# Designing a nanobody against a DUF2190 family protein

The target, a DUF2190 family protein from a Caldilineaceae bacterium: MANTAENTIVLGLNENGSERPIFDDMLASATVTPGEFLAISSGALIPHGTAAGTNVLRLVAVQPWAKTVAGTKGIDTTYASGDRVRYVMPQRGDSVYAFLEAGANVAKGAPLESGAAGNLQASTTGDVLAYAKEAVNNSGGGTRVRIRVWVA

The starting binder, a nanobody: QVKLEESGGGSVQAGGSLRLSCAASGHISKYYYMGWFRQVPGKEREGVARIRSSDGRTWYADSVRDRFTISQDNAKNTVYLQMNSLKLEDTAIYYCTLVDARATPYDKDKIVWGQGTQVTVSS

The predicted pose of the binder on its target:
Amino acid sequence: MANTAENTIVLGLNENGSERPIFDDMLASATVTPGEFLAISSGALIPHGTAAGTNVLRLVAVQPWAKTVAGTKGIDTTYASGDRVRYVMPQRGDSVYAFLEAGANVAKGAPLESGAAGNLQASTTGDVLAYAKEAVNNSGGGTRVRIRVWVA
Amino acid sequence: QVKLEESGGGSVQAGGSLRLSCAASGHISKYYYMGWFRQVPGKEREGVARIRSSDGRTWYADSVRDRFTISQDNAKNTVYLQMNSLKLEDTAIYYCTLVDARATPYDKDKIVWGQGTQVTVSS
Repeated sequence: MANTAENTIVLGLNENGSERPIFDDMLASATVTPGEFLAISSGALIPHGTAAGTNVLRLVAVQPWAKTVAGTKGIDTTYASGDRVRYVMPQRGDSVYAFLEAGANVAKGAPLESGAAGNLQASTTGDVLAYAKEAVNNSGGGTRVRIRVWVA
Repeated sequence: QVKLEESGGGSVQAGGSLRLSCAASGHISKYYYMGWFRQVPGKEREGVARIRSSDGRTWYADSVRDRFTISQDNAKNTVYLQMNSLKLEDTAIYYCTLVDARATPYDKDKIVWGQGTQVTVSS
């Protein structure tokens, strides 16, 4: 049974925490789609480029304030290189609507790491960035899919 | 524009082997997958095998696991599908594909398709 799609990237905040996630913006030096995990390269945002990466800041692109494309959700609207990208630095336990790489099959609770290109993949040797909040079977899929996650 | 040049294929008896090749040319994204789908007339296309260009990670359909091997030559942007222990049910048109690793199901031009290569397995 397919999971219901979301319209936003930030899905939930840790209810018991007094700390708030940080929202900010920064210029990008590559295209960025809301829901991608990001890295900072030479002072600008790029999609996180290394599968199984380590020492990763938890930066997640979010939908632009007013930038839309007719017939497209805000979270599906890609920022161009040179755009100022809105992002969140979530707290541990916050929920975000991220991307799971093509071909992955993950159970609820599975630990996830960077899969390159801003995607998540099932953990191997990299830093755990998130835990799957839902089971997603993308094993037969040719493209990446959205996945609800708890930030680690 | 990305173009895919396919080669290999043909007819073989059950238990035999074939090797498919697919070379990509043109403007290719930084992060991509290449691989094959296949289609039996009257049925839906199904994914067969795929390789992630950046690190060579592979994926296989359950029906071909341990019989087919996908590999890549990054210098040539070329992928190979070694098909061993072929069965009658492997008969299909095999389509080479290239997919941007950031493509979603909703992107209209997310998958580049080859023209297709017939593979026929006989008893």

The target site is built mostly from loops. It includes a stretch from F99 to A104, another from G115 to T124, a glycine-rich segment from S139 to V145, and a patch around T31 and E36. Numbering is sequential along each chain and follows no antibody scheme.

All structures here are computed, and each verdict on binding is a prediction from a modeled interface, with nothing measured. Each step alters the best design so far, called the parent, and is compared with it.

## Contacts across the three CDRs

Q: What happens when the binder changes from Y to F at position 31, in CDR1, and from R to V at position 52, in CDR2?

A: The variant ranks far worse, and the model cannot place it reliably. In the parent, Y31 hydrogen-bonds to the backbone of target G49, while R52 forms a salt bridge with target E101 and hydrogen-bonds to G115 and Q121. Neither new side chain can make such bonds, so either change could be responsible.

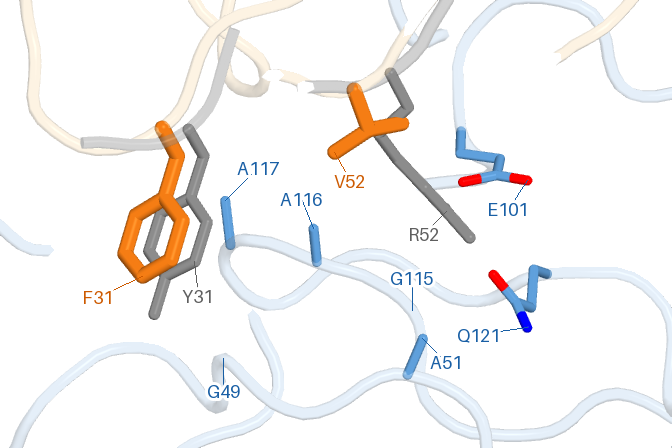
Y to F at position 31 and R to V at position 52 near target G49, E101 and Q121, with old side chains gray, new ones orange and target residues blue. Here and below, any dashes link polar atoms that lie close in one sampled model; the discussion ignores those that don't recur across predictions.

Q: How does CDR3 respond to A to P at position 103 with T to L at position 104?

A: The pair is computed to be highly unfavorable, with no dependable pose. Binder A103 shares a backbone hydrogen bond with target R144, and binder T104 only grazes target F99, T143 and R144. Proline lacks a backbone NH and restricts the loop, which could disrupt that pairing, though the leucine may also contribute.

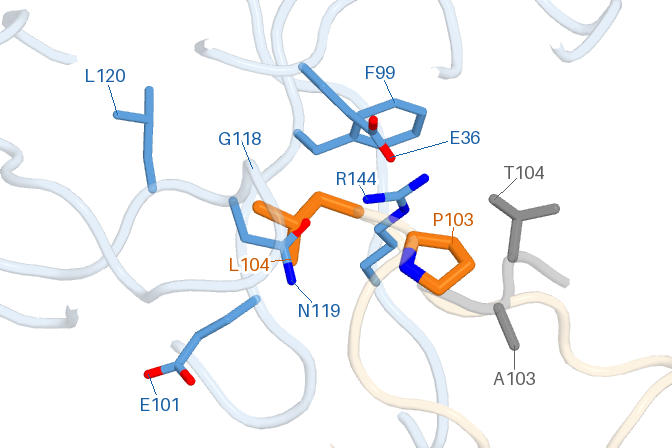
A to P at position 103 and T to L at position 104, overlaid on the parent's pose near target F99, N119 and R144.

Q: What about W to F at position 59, in CDR2, with A to D at position 103?

A: This design ranks much lower, and its pose shifts. Binder W59 lies against target G103, S139 and G140 and hydrogen-bonds to the S139 backbone, whereas F59 just brushes target E101. Binder D103 retains the backbone bond to target R144, so keeping that bond is not enough. The effects of the smaller ring and the new charge cannot be separated.

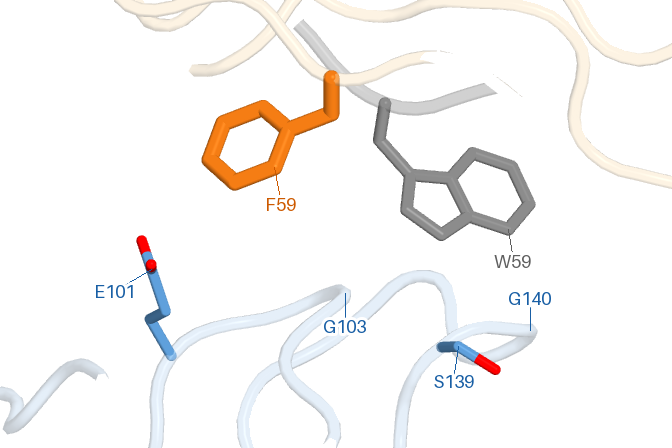
W to F at position 59, with target E101, G103, S139 and G140.

## CDR2 around target E101

Q: How does W to L at position 59 fare alone?

A: It ranks better and becomes the parent. Binder L59 packs against target E101 and G103. Binder R50 now reaches target G103 and the S139 backbone, and framework F37 meets target G142, although binder R52 and R57 give up hydrogen bonds to target G115 and Q121, respectively. The compact leucine may let its neighbors settle closer to the glycine-rich loop.

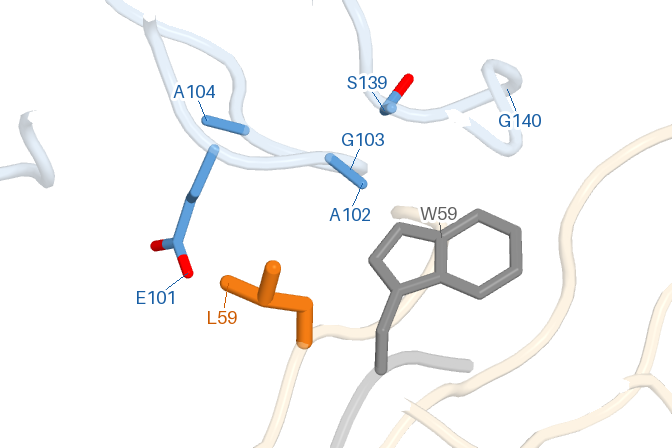
W to L at position 59, with target E101, G103, S139 and G140.

Q: What follows from R to L at position 57?

A: The result is far inferior by the score. Binder R57 rests against target E101 and Q121 and forms a salt bridge with E101, while L57 hardly reaches Q121. Binder Y31, F37 and R50 also lose some packing. A short hydrocarbon seems poorly suited to this polar patch.

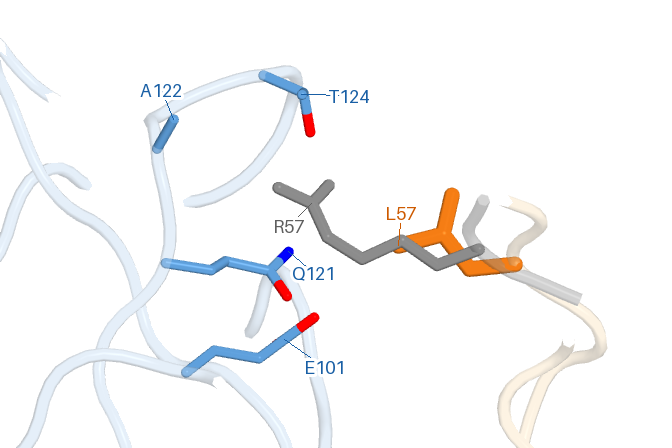
R to L at position 57, with target E101, Q121, A122 and T124.

Q: Suppose R goes to D at position 57, and A to D at position 101 in CDR3?

A: The combination ranks much worse and has no trustworthy pose. Binder D57 would put a negative charge near target E101 in place of a salt bridge. Binder A101, whose backbone hydrogen-bonds to target N119, also becomes charged. Repulsion is plausible, but neither change is tested alone.

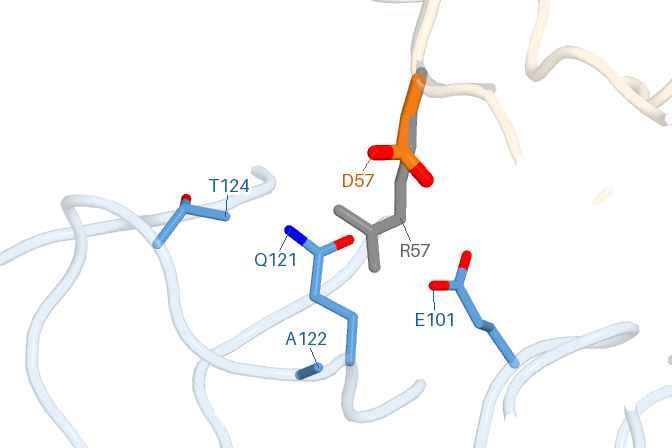
R to D at position 57, overlaid on the parent's pose beside target E101 and Q121.

Q: And R to G at position 57?

A: It ranks lower. Binder G57 makes no lasting target contact. Binder R50 takes up a salt bridge with target E101 but lets go of G103, S139 and G141. That may be partial compensation, though the contacts do not settle why glycine costs less than leucine.

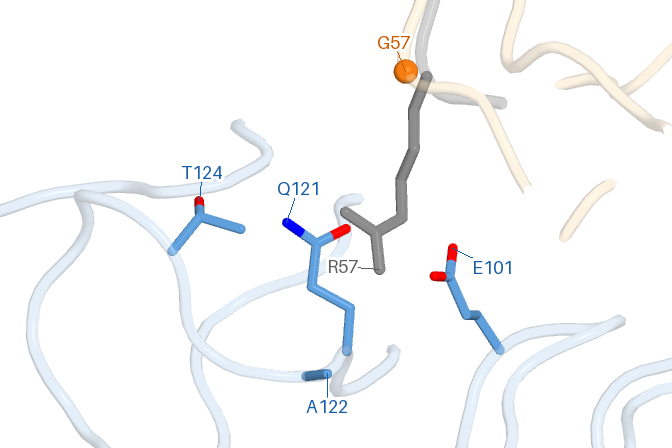
R to G at position 57, with target E101, Q121, A122 and T124.

## CDR3 and its neighbors in CDR2

Q: What does T to N at position 104 do?

A: The change is computed to be strongly unfavorable, leaving the placement uncertain. In this parent, binder T104 packs against target F99. Threonine's branched side chain offers a methyl group to that ring and may help shape the loop. Asparagine is also small and polar, but has neither the methyl nor the branching next to the backbone.

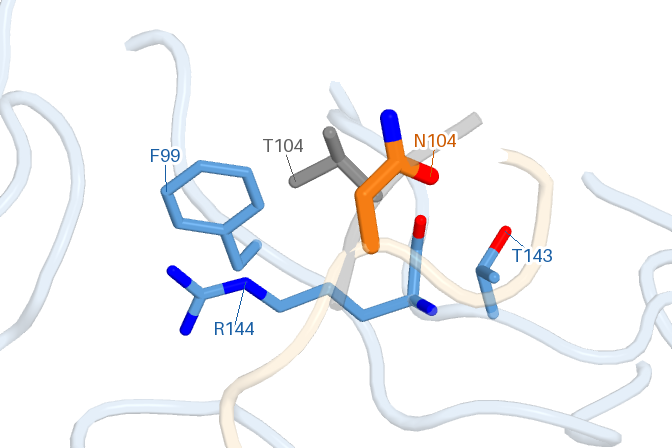
T to N at position 104, overlaid on the parent's pose near target F99, T143 and R144.

Q: How about L to N at position 59 with R to N at position 102?

A: The design ranks far lower, without a credible pose. Binder R102 forms a salt bridge with target E36, hydrogen-bonds to T31, and lies against A117 and R144 despite the latter's like charge. Asparagine is probably too short to span this network. The other change makes binder position 59 polar where it packs on target E101 and G103, so the cause is ambiguous.

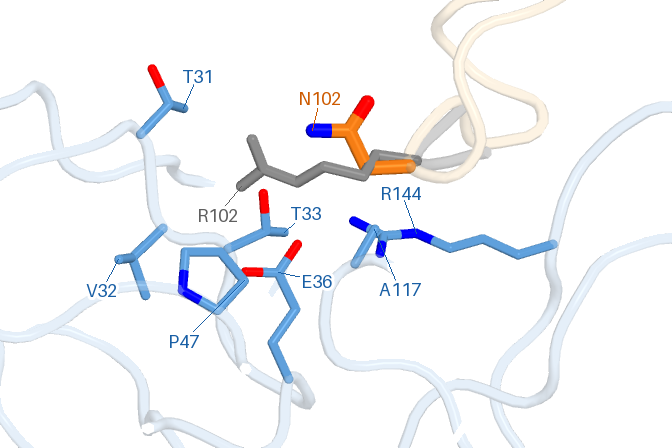
R to N at position 102, with target T31, E36, A117 and R144.

Q: What if the only change is R to I at position 102?

A: This ranks far worse, again with no reliable placement. Isoleucine can pack, but its side chain cannot pair with target E36 or hydrogen-bond to target T31. Because the change stands alone, it shows that the prediction depends heavily on binder R102, probably for its reach and charged tip.

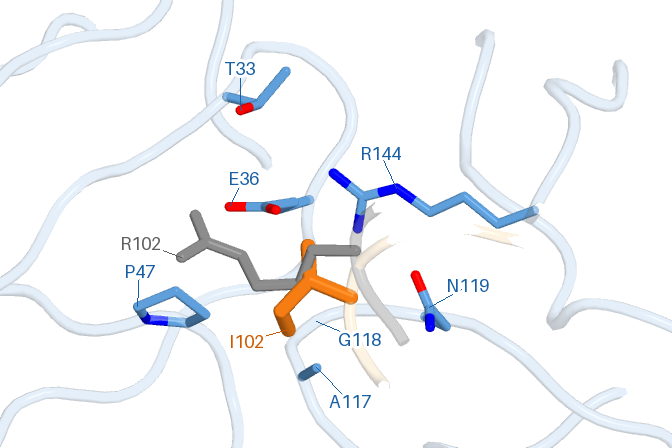
R to I at position 102, overlaid on the parent's pose near target E36, A117 and R144.

Q: What comes of R to T at position 50, in CDR2, with A to Y at position 103?

A: The variant is much inferior by the score, and its pose is unresolved. Binder R50 touches target G103 and bonds to the S139 and G141 backbones, which threonine may not reach. Binder A103 sits against target T143, where tyrosine may be too bulky. Either could account for the result.

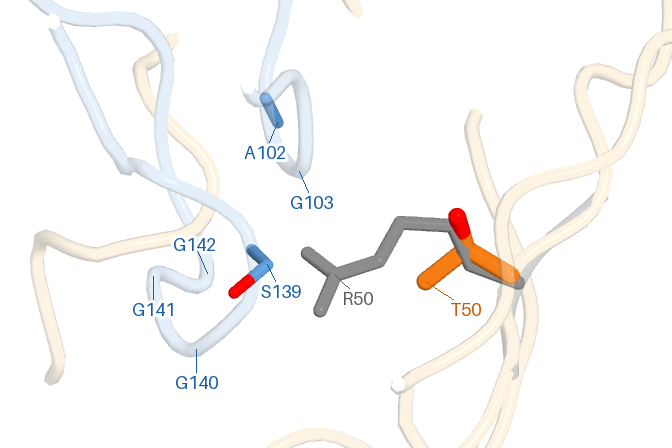
R to T at position 50, overlaid on the parent's pose near target G103, S139 and G141.

## CDR2 between the target loops

Q: How does R to Y at position 50 fare with P to W at position 105, in CDR3?

A: It ranks about level, so the parent stays. Binder Y50 preserves the contact with target G103 and the bond to the S139 backbone, but not the bond to G141. Binder P105 packs against target V145, whereas W105 only skims D76, T143 and R144. Position 50 apparently can do without a positive charge, although the changes could offset each other.

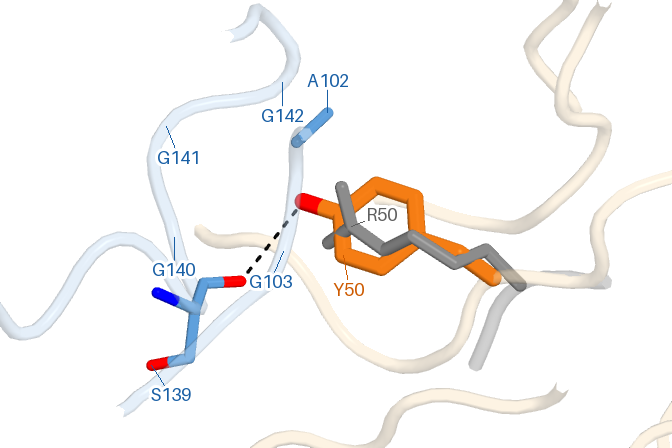
R to Y at position 50, with target G103, S139 and G141.

Q: What happens with L to W at position 59 and Y to F at position 106, in CDR3?

A: The pair ranks worse. Binder W59 packs on target E101 and G103 as leucine does, but binder R50 loses G103 and S139, while binder R52 and R57 recover their bonds to target G115 and Q121. Neither residue at binder position 106 holds a target contact. This largely reverses the earlier rearrangement and fits a preference for leucine, though F106 could matter indirectly.

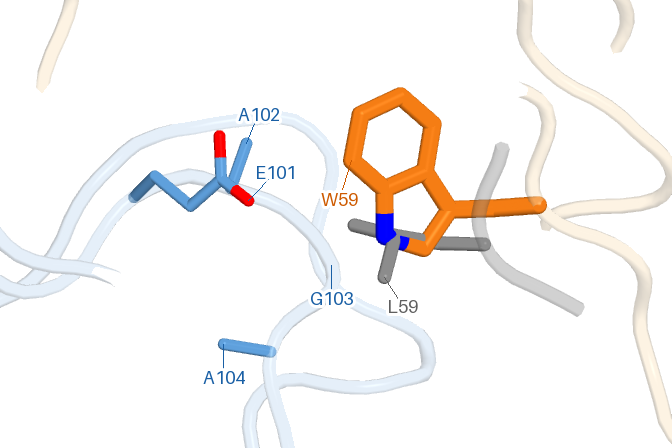
L to W at position 59, with target E101, A102, G103 and A104.

Q: What about R to K at position 50?

A: The ranking is essentially unchanged, and the parent is kept. Binder K50 only lightly touches target A102, G103 and G142, without arginine's hydrogen bonds to the target backbone. Those bonds therefore seem dispensable, which cautions against crediting them for the gain from leucine at binder position 59.

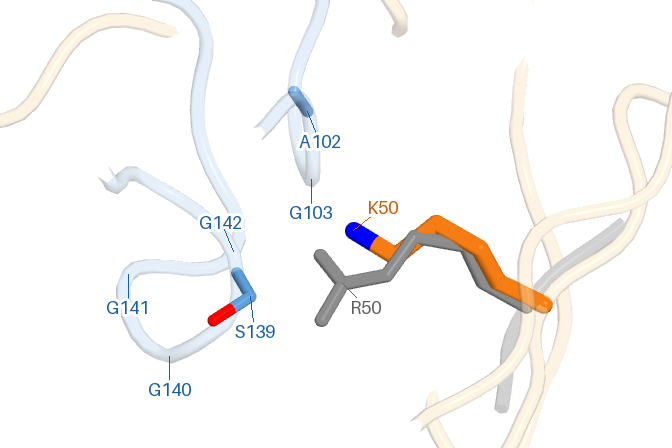
R to K at position 50, with target A102, G103, S139 and G142.

Q: What is the effect of R to W at position 57 with Y to V at position 106?

A: This design is superior by the score, and both changes enter the parent. Binder W57 trades the salt bridge for a hydrogen bond to target E101, keeps the packing on E101 and Q121, and extends it to T124. Tryptophan offers a broad face and an NH donor, which leucine and glycine lack in their side chains. Binder V106 has no steady target contact, so W57 is the likelier contributor, but it is never tested alone.

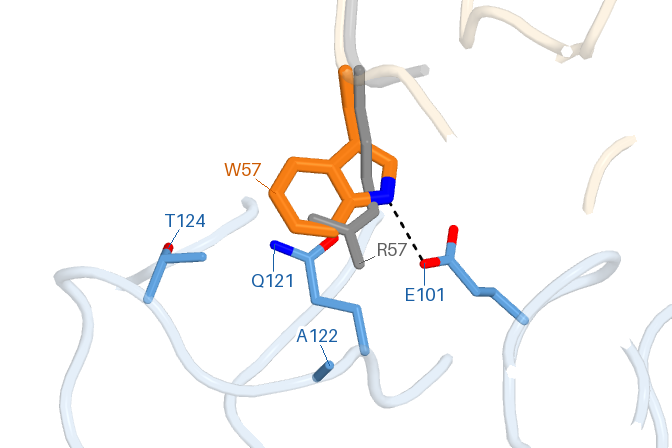
R to W at position 57, with target E101, Q121, A122 and T124.

Q: How do L to D at position 59 and R to K at position 102 fare?

A: Together they are computed to be very unfavorable, and no convincing pose emerges. Binder D59 would bring a negative charge against target E101. Binder K102 keeps the positive charge but lacks the flat, branched tip with which arginine engages target T31 and E36. Lysine's own effect remains unknown.

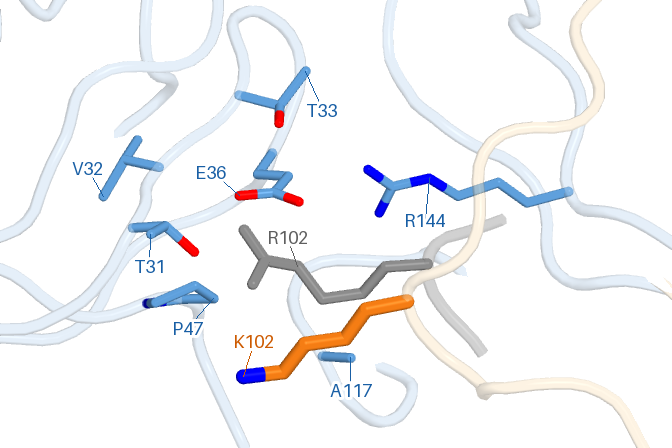
R to K at position 102, overlaid on the parent's pose near target T31, E36 and R144.

Q: What does S to F at position 54, in CDR2, bring?

A: It ranks far lower. Binder S54 just grazes target A116, and F54 packs against it. Meanwhile, binder R50 exchanges its contacts with target G103, S139 and G141 for a bond to the A102 backbone. The bulky ring may nudge the whole loop, but since lysine at position 50 loses similar contacts harmlessly, the contacts do not fully explain the drop.

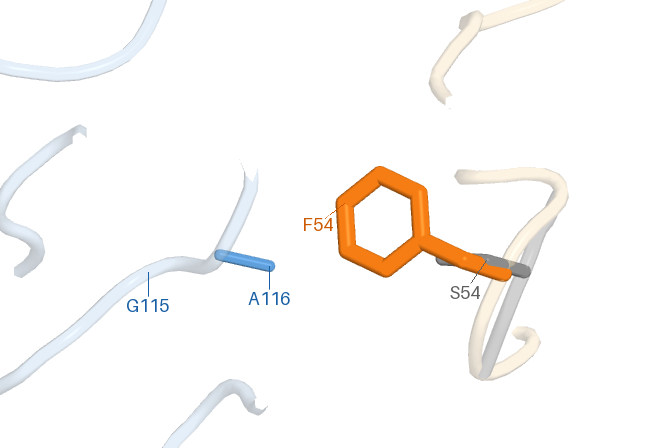
S to F at position 54, with target G115 and A116.

## The whole interface

The best design overall carries W to L at position 59, R to W at position 57 and Y to V at position 106. It ranks far higher than the start, and its interface is predicted with confidence.

Its sequence: QVKLEESGGGSVQAGGSLRLSCAASGHISKYYYMGWFRQVPGKEREGVARIRSSDGWTLYADSVRDRFTISQDNAKNTVYLQMNSLKLEDTAIYYCTLVDARATPVDKDKIVWGQGTQVTVSS

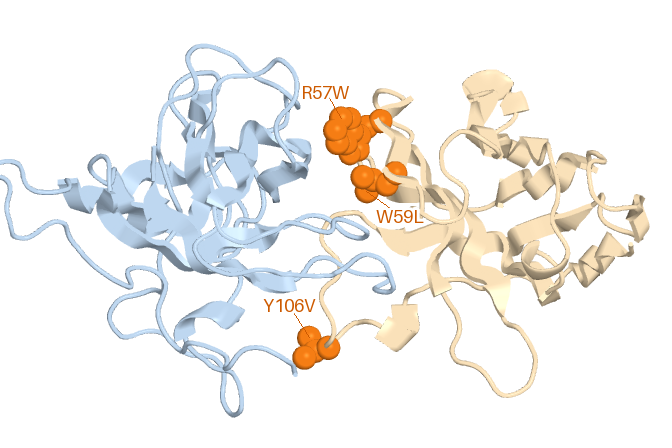
The final complex, with the target pale blue, the binder pale orange and the side chains that differ from the start as orange spheres.

The predictions favor a binder that surrounds target E101 with hydrogen-bond donors and packing surface. Binder Y33 and R52 supply polar partners, position 57 does best with tryptophan, which also covers target Q121 and T124, and position 59 does best with leucine. Binder Y31 covers target A116 and A117. Position 50 is more tolerant, with arginine, lysine and tyrosine appearing in designs of similar rank.

In CDR3, the predictions favor arginine at binder position 102 for target T31 and E36, and threonine at 104 against target F99. Alanine at binder positions 101 and 103, whose backbones bond to target N119 and R144, is the cautious choice, since every replacement tried comes in a poorly ranked pair.

The single changes computed to be unfavorable are leucine or glycine at binder position 57, isoleucine at 102, asparagine at 104 and phenylalanine at 54. Acidic side chains facing target E101 also look worth avoiding, though that evidence comes only from paired changes.